Antibody variants against a Methylopila DUF3168 protein

An arginine on a strand of the target, a DUF3168 domain-containing protein from unclassified Methylopila, distinguished this site. In the starting antibody Fv, it paired with a heavy-chain glutamate while light-chain aromatic rings gathered around it. All structures and binding effects described here were predicted by computation, not measured.

Target sequence: MSAELALQRHVVAALRSAPGVTSLVPATNIADEHGRPERFPAIRLGESASFPADLDESFHDLVSFDVVVWSASAGTGEAKTIAAAIRAALPVGIWRVPGLRHCRAKIAGQHVTRDAAKDTVRAVVAFDVVAQS

Starting design: VH: QVQLVQSGAEVKKPGASVKLSCKASGYTFTLHNMHWVRQAPGQSLEWLGWIRPIDGDTQYSQKFQDRVTITRDTSARTSYMELSSLRSGDTAVYFCARDSDSDDSEYLAYWGKGTLVTVSS VL: DIQMTQSPDSLAVSLGERATINCKSSQSLYLSIFKKNYLAWYQQKPGQPPKVLIYWASTRASGVPDRFSASGSGTDFTLTISSLQAADVAVYYCHQTYSVRYTFGQGTKVEIK

Predicted structure:
């Protein structure tokens, strides 16, 4: 199993099991599916990339991925609140991921975009994880 | 308050095995890796391996991977280290150690007092 | 495994003088995305387990006196005791946590001259 797939499974499971997240977004609306959801609010995994992080025998892989909040609320408050819950459920530091020996995770950034034409708000929480298998 | 209480001294003959224990208290046992480190008399520290208590996954030193086995009993909050095919060079104090409280600092913050293992013919 | 080499093996320093210990790794301990070097320094006194002094190459652990400082990046690291006290007589170890297979330097014994 690739580090990218192991991390994807971990992230979805962690968000679906976090009461701070599921009180805001039903667990059934938290998925690794891409694109615009049918129901709001939703959490989706965005783009991801995986690279060898170094050239030595330590076998570090850098996995970068986005967690995308979709909101149909009039303002950005709902999306920001859900993004904060995601950060609480996926904190900076060591992640204990089945199939990976060691994972160091950080938040690379967050941004919020309003699409007035489609009456939606997106919050993107970007993660960088250095994984060792 | 974190405490690591190790089993008592052992005297073994060459070719035997030894199994040492380290009982943890004062923290959630499954949230931190447990490490084993030894030190022969007058010598440097040698890292033997770690165990991840939540799932039992282990990583071993390349030097010791064929002879060392680290296990845990989650309900007893105890880690065990077994070293097989003992030889006189395995005479050492064996420590258990827990990683730091900080999320990503990864140093060994809490140490047991060590268990002396003596291997003599 | 990453090899860790300390120098000197031992040193004798007069009370109140500076002690300097070097540590070299066989490969870089720096992860650029975290901007951290995964190198720690420990102090070990006779009959005791090691005690952490420094982590992330330069960050003093809680309760460690200001006279202990450390620097370095990549493969070359230095521990400095700015004004040696009697309580600082010990063996000092560098330790890498960059790899899942941790390794220690061989140690440096610091004595009063």
């Amino acid at each position: 199993m690739s580090a990218e797939l192991a991390l994807q499974r971990h992230v979805v499971a962690a968000l679906r099991s976090a009461p701070g997240v599921t009180s805001l977004v039903p667990a059934t609306n938290i998925a690794d599916e891409h694109g615009r959801p049918e129901r709001f609010p939703a959490i989706r995994l965005g783009e991801s990339a995986s690279f060898p992080a170094d050239l030595d025998e330590s076998f570090h892989d850098l996995v970068s991925f986005d967690v995308v909040v979709w909101s149909a609320s009039a303002g950005t408050g709902e999306a920001k609140t859900i993004a904060a819950a995601i950060r609480a459920a996926l904190p900076v530091g060591i992640w204990r991921v089945p199939g990976l020996r060691h994972c160091r995770a950080k938040i690379a950034g967050q941004h919020v975009t309003r699409d007035a034409a489609k009456d939606t708000v997106r919050a993107v929480v970007a993660f960088d994880v250095v994984a060792q298998s | 308050q974190v405490q690591l209480v190790q089993s008592g001294a052992e005297v073994k003959k060459p070719g035997a095995s030894v199994k040492l224990s380290c009982k943890a208290s004062g923290y959630t046992f499954t949230l931190h890796n447990m490490h084993w480190v030894r030190q022969a008399p007058g010598q440097s520290l040698e890292w033997l391996g770690w165990i991840r208590p939540i799932d039992g996954d282990t990583q071993y030193s390349q030097k010791f991977q064929d002879r060392v086995t680290i296990t845990r009993d989650t309900s007893a909050r105890t880690s065990y280290m077994e070293l097989s095919s003992l030889r006189s060079g395995d005479t050492a104090v064996y420590f258990c150690a827990r990683d730091s409280d900080s999320d990503d600092s990864e140093y060994l913050a809490y140490w047991g007092k060590g268990t002396l293992v003596t291997v003599s013919s | 495994d990453i090899q860790m080499t300390q120098s000197p093996d031992s040193l004798a320093v007069s009370l109140g003088e500076r002690a300097t210990i070097n540590c070299k790794s066989s490969q870089s301990l720096y992860l650029s995305i975290f901007k951290k070097n995964y190198l720690a320094w420990y102090q070990q006194k006779p009959g005791q387990p090691p005690k952490v002094l420094i982590y992330w190459a330069s960050t003093r652990a809680s309760g460690v006196p200001d006279r202990f400082s450390a620097s370095g990046s990549g493969t070359d690291f230095t521990l400095t005791i700015s004004s040696l006290q009697a309580a600082d007589v010990a063996v000092y170890y560098c330790h890498q946590t960059y790899s899942v297979r941790y390794t220690f330097g061989q140690g440096t014994k610091v004595e009063i001259k």

Residues were numbered sequentially along each chain, without an antibody numbering scheme, which made that arginine target R104. Nearby lay the target's basic R96, R101 and K106, its nonpolar F59, L62, I94 and V130, and an acidic loop running from D54 to E57.

1. Heavy-chain H32->Q/light-chain Y38->Q was strongly disfavored by the calculation relative to the starting design. Light-chain Y38 in CDR-L1 had rested against target R104, while heavy-chain H32 in CDR-H1 had only grazed target R96. No reliable pose emerged. Losing the ring beside the arginine was a plausible cause, but the substitutions were not separated.

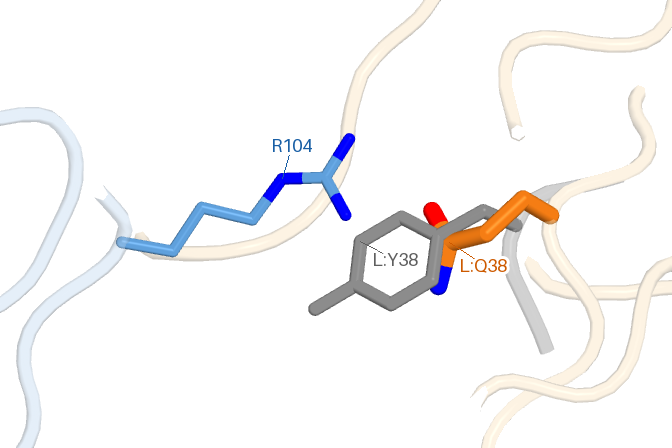
Light-chain Y38->Q is shown beside target R104, with the old side chain gray, the new one orange and the target residue blue. Each close-up shows one of several predicted models, with close polar atoms joined by dashes; some don't hold up in repeat predictions, and the text doesn't count them.

2. Heavy-chain T58->R was predicted to weaken binding greatly. This CDR-H2 threonine had hydrogen-bonded to target R101 through its backbone. Arginine could in principle have kept that bond, so added positive charge near a target arginine was a possible explanation, although the new complex was too uncertain to check.

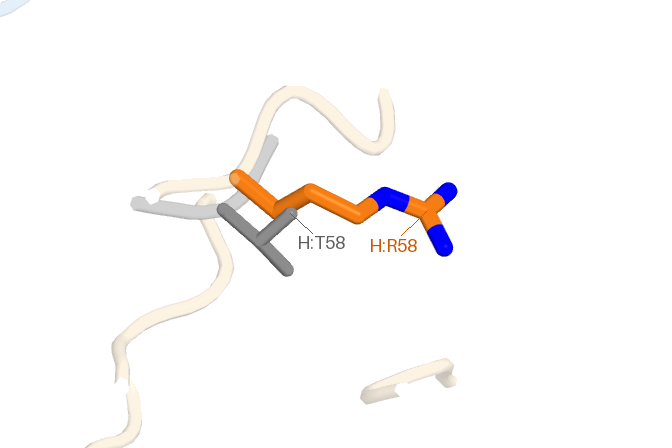
Heavy-chain T58->R is shown with no target residue near enough to draw.

3. With light-chain Y98->N, the modelled interaction got much weaker. The CDR-L3 tyrosine had hydrogen-bonded to target D54, lain against target S58 and H60, and bound target R104 through its backbone. The variant could not be placed with confidence. Asparagine was probably too short to supply both the ring's surface and the hydroxyl's reach.

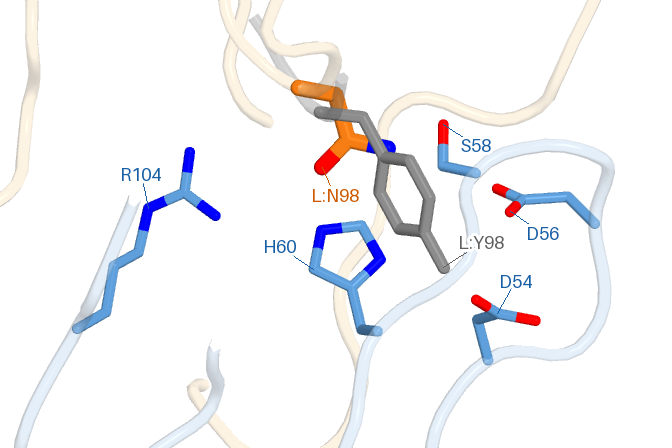
Light-chain Y98->N is shown among target D54, D56, S58, H60 and R104.

4. Light-chain L31->F was predicted to be highly deleterious. The CDR-L1 leucine had fitted against target H60 and R104, and its replacement gave no dependable pose. Since both side chains were hydrophobic, the result suggested a limit of size or shape, with little room for a rigid ring.

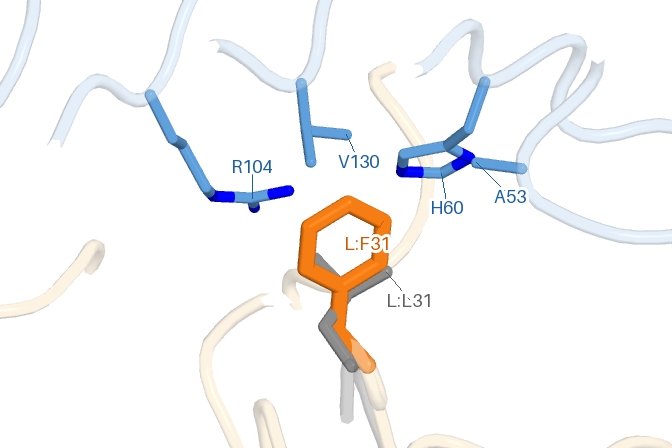
Light-chain L31->F is laid onto the earlier design's pose, near target A53, H60, R104 and V130.

5. The calculation strongly disfavored heavy-chain D103->L. This CDR-H3 aspartate had shared a backbone-to-backbone hydrogen bond with target I94, a contact that did not itself explain a side-chain preference. The variant's placement was unresolved, but aspartate may have helped the loop adopt the shape that presented its backbone.

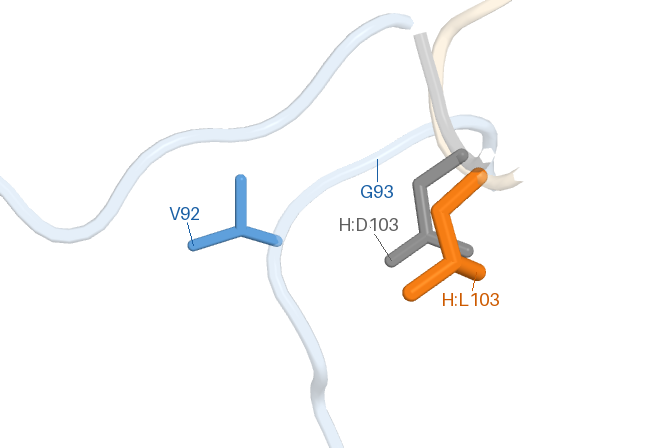
Heavy-chain D103->L is shown near target V92 and G93.

6. Heavy-chain T30->I was predicted to weaken binding sharply. The CDR-H1 threonine had made no persistent contact with the target, and the isoleucine variant yielded no trustworthy complex. The contacts did not explain this loss.

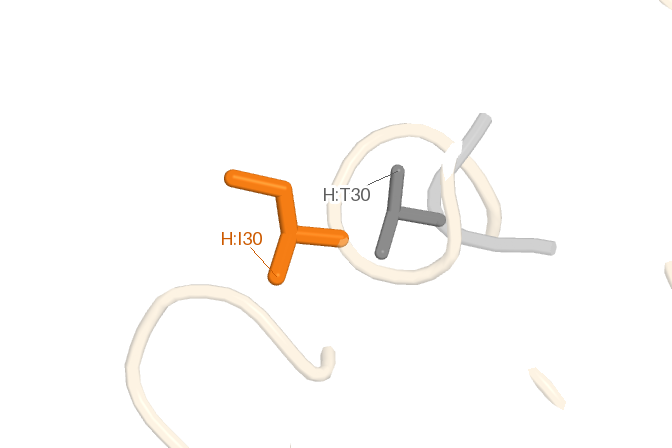
Heavy-chain T30->I is shown without target residues, none being close enough.

7. Heavy-chain E106->N made the modelled interaction far weaker. From CDR-H3, the glutamate had formed a salt bridge with target R104, hydrogen-bonded to target H102 and leaned on target I94 and R104. No clear binding mode remained. The shorter, uncharged asparagine could not form that salt bridge, which probably contributed to the loss.

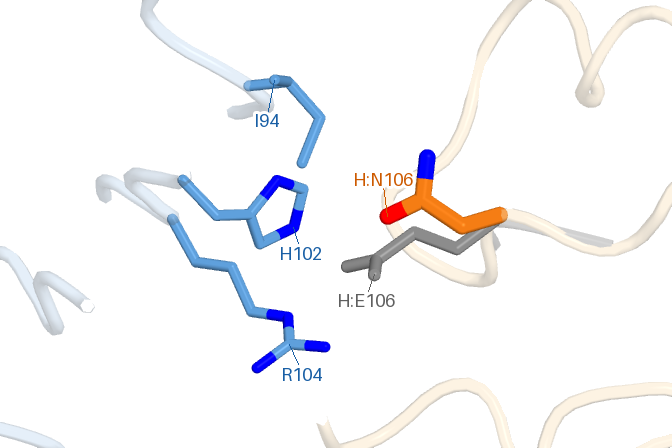
Heavy-chain E106->N is laid onto the earlier design's pose, beside target I94, H102 and R104.

8. Heavy-chain R52->H was predicted to strengthen binding and replaced the starting design as the running best. The CDR-H2 arginine had lain against target R96 and hydrogen-bonded to the backbone of target L100. Histidine kept the packing and gave up the hydrogen bond. A mostly neutral ring presumably eased repulsion from target R96 by enough to outweigh that loss.

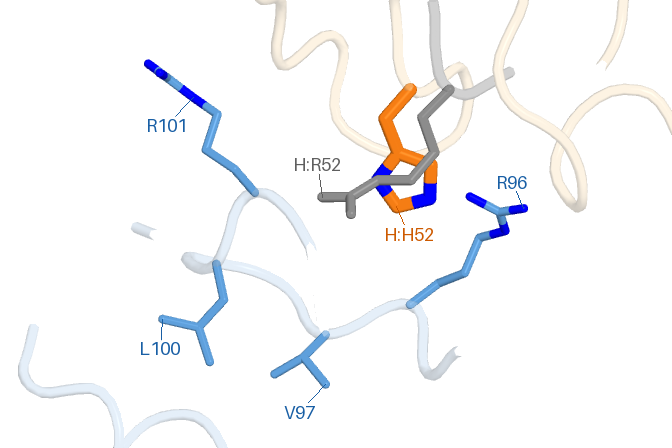
Heavy-chain R52->H is shown with target R96, V97, L100 and R101.

9. Against the new running best, heavy-chain E106->G/light-chain Y98->L was heavily disfavored by the calculation. Glycine lost the bonds to target H102 and R104 and only brushed target I94. Leucine kept the backbone hydrogen bond to target R104 but none of the tyrosine's contacts with target D54, S58 and H60. Elsewhere, heavy-chain D104 engaged target G93 and R104, while heavy-chain D103 released target I94 and light-chain L31 left target R104. Either substitution could have been costly.

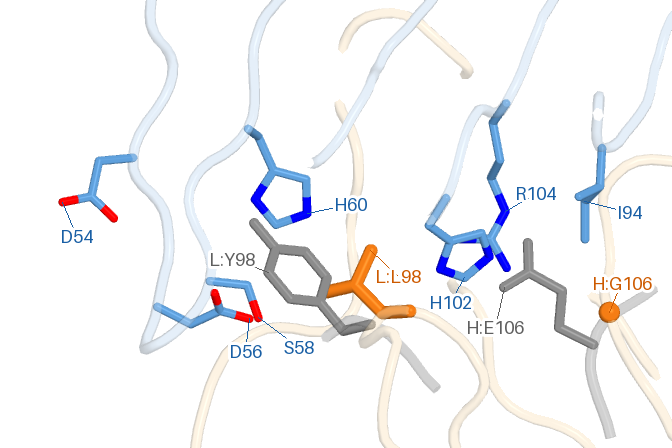
Light-chain Y98->L/heavy-chain E106->G is shown with target residues including D54, H60, I94, H102 and R104.

10. Light-chain I33->V was predicted to be about neutral and was not carried forward. The CDR-L1 isoleucine had touched target L62, K106 and D128. Valine touched target L62, K106 and V130 and preserved the backbone hydrogen bond to target K106. These strands apparently accommodated either beta-branched side chain.

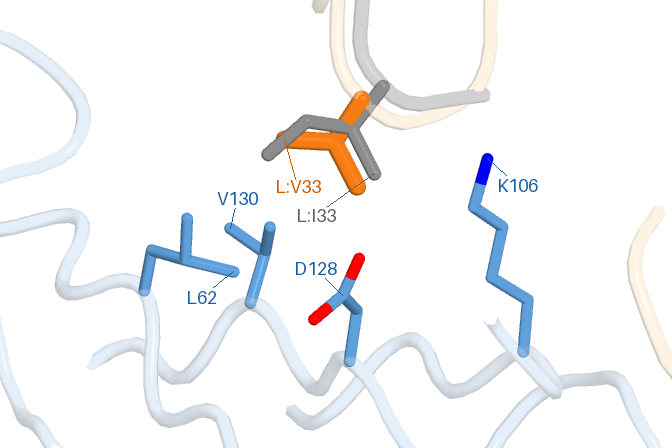
Light-chain I33->V is shown against target L62, K106, D128 and V130.

11. With heavy-chain E106->G alone, the modelled interaction got much weaker. The salt bridge to target R104 and the hydrogen bond to target H102 disappeared, and the surrounding contacts shifted as in variant 9. The approach of heavy-chain D104 to target G93 and R104 evidently did not compensate. Removing the glutamate was thus sufficient for a large predicted loss, leaving the separate cost of light-chain Y98->L unknown.

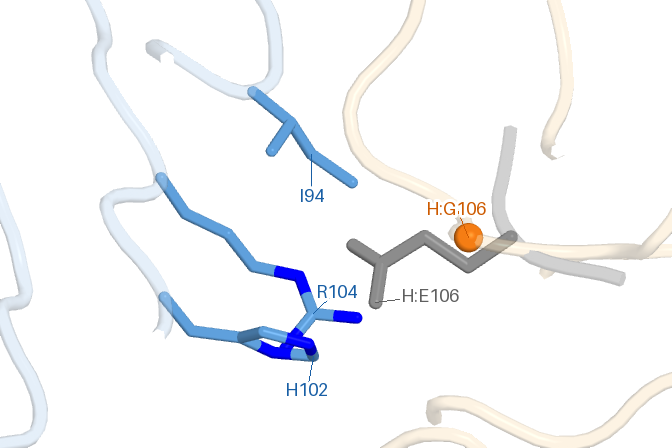
Heavy-chain E106->G is shown beside target I94, H102 and R104.

12. Heavy-chain D99->L/light-chain I33->L was predicted to be deleterious. In CDR-H3, a salt bridge to target R96 gave way to a glancing contact with target I94. The light-chain leucine kept the backbone bond to target K106 and met target L62, D128 and V130. Light-chain L31 also lost its packing against target R104, and light-chain Y98 its backbone bond to target H60. Lost charge or a displaced light chain might have been responsible, but neither substitution was isolated.

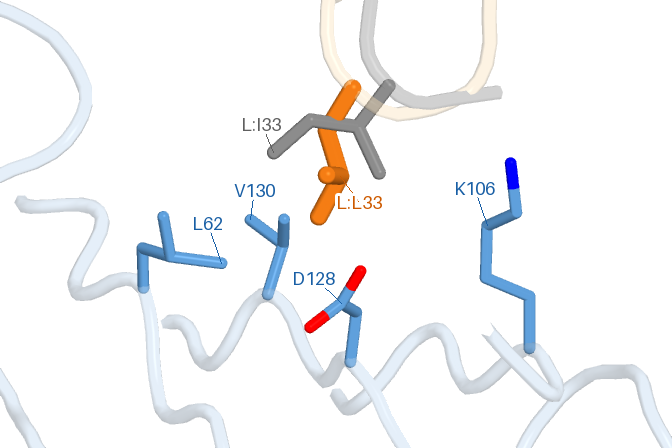
Light-chain I33->L is shown against target L62, K106, D128 and V130.

13. Heavy-chain D103->Q/light-chain F34->L was predicted to weaken binding severely. The CDR-L1 phenylalanine had covered target R104, A105, K106 and V130, and the aspartate had paired its backbone with that of target I94. No credible pose was found. Leucine may have covered the strands less fully, or glutamine may have unsettled CDR-H3.

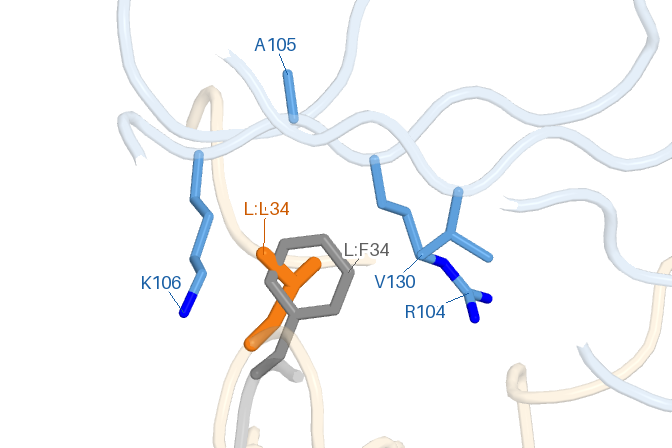
Light-chain F34->L is shown with target R104, A105, K106 and V130.

14. Heavy-chain D103->L/heavy-chain E106->T was disfavored by the calculation by a wide margin. The original residues had tied CDR-H3 to target I94, H102 and R104, and without them the complex was poorly defined. This agreed with the earlier losses at each position, and threonine offered neither the charge nor the length of glutamate.

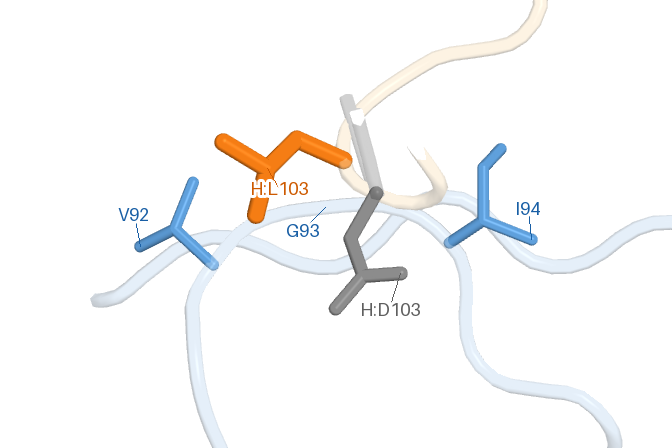
Heavy-chain D103->L is shown near target V92, G93 and I94.

15. Heavy-chain D99->L/light-chain Y38->V was predicted to be strongly deleterious. The aspartate had formed a salt bridge with target R96, and the tyrosine had flanked target R104. The new contacts could not be read reliably. As in variant 1, removing this ring accompanied a large loss, which hinted at its value, but again another substitution came with it.

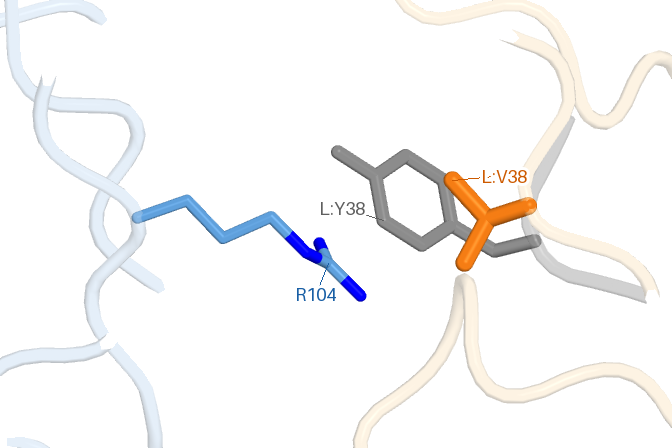
Light-chain Y38->V is shown beside target R104.

16. Light-chain S99->I was favored by the calculation and became the running best. The CDR-L3 serine had scarcely reached target S58 and Q132, whereas isoleucine settled against target F59 and Q132. Light-chain I2 and Q27 also gained contact with target F59, and light-chain S28 with target L55. Meanwhile, heavy-chain W50 came off target R101, and the salt bridges from heavy-chain D57 to target R101 and heavy-chain D99 to target R96 were lost. Burying the target loop's nonpolar side chains seemed to outweigh those losses.

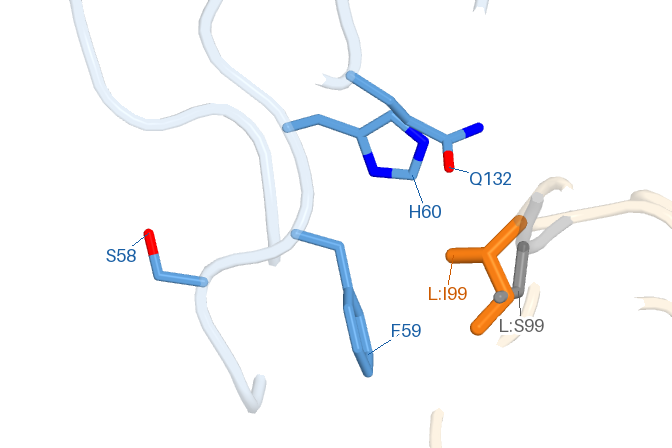
Light-chain S99->I is shown with target S58, F59, H60 and Q132.

17. With heavy-chain N33->Y/light-chain I33->V, the modelled interaction got stronger, and both substitutions were kept. The CDR-H1 tyrosine only skimmed target R96, as the asparagine had, but heavy-chain D55 gained a salt bridge to that arginine. Valine retained the contacts with target L62 and D128 and the backbone bond to target K106, and added packing against target K106 and V130. Its neutrality in variant 10 suggested a role for the tyrosine, but the background had changed, so the credit remained uncertain.

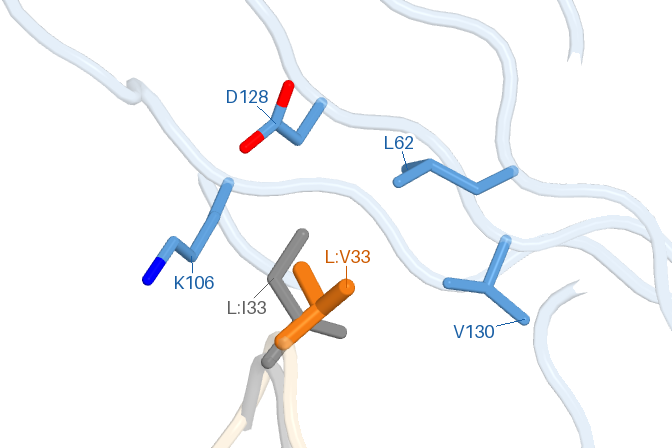
Light-chain I33->V is shown among target L62, K106, D128 and V130.

Variant 17 was the best design overall and was predicted to bind far more strongly than the start. It carried heavy-chain N33->Y/R52->H and light-chain I33->V/S99->I.

Final design: VH: QVQLVQSGAEVKKPGASVKLSCKASGYTFTLHYMHWVRQAPGQSLEWLGWIHPIDGDTQYSQKFQDRVTITRDTSARTSYMELSSLRSGDTAVYFCARDSDSDDSEYLAYWGKGTLVTVSS VL: DIQMTQSPDSLAVSLGERATINCKSSQSLYLSVFKKNYLAWYQQKPGQPPKVLIYWASTRASGVPDRFSASGSGTDFTLTISSLQAADVAVYYCHQTYIVRYTFGQGTKVEIK

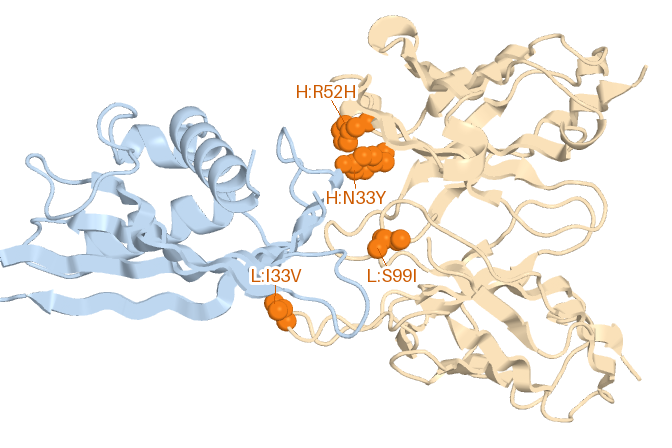
The whole final complex is shown with the target pale blue, the binder pale orange and the side chains that differ from the start as orange spheres.

The predictions favored a binder built around target R104. Heavy-chain position 106 called for a long acidic side chain reaching both that arginine and target H102. Light-chain position 98 favored a tyrosine spanning target D54 and H60, light-chain position 31 favored leucine over phenylalanine, and heavy-chain position 103 favored aspartate over leucine. The rings of light-chain F34 and Y38 appeared worth keeping, although they were changed only in paired substitutions.

Around that core, the calculation favored a hydrophobic side chain at light-chain position 99 against target F59, valine or isoleucine at light-chain position 33, and histidine over arginine at heavy-chain position 52. It argued against placing arginines near target R96 and R101, trimming the side chains around target R104, or assuming that a residue without contacts, such as heavy-chain T30, was free to change.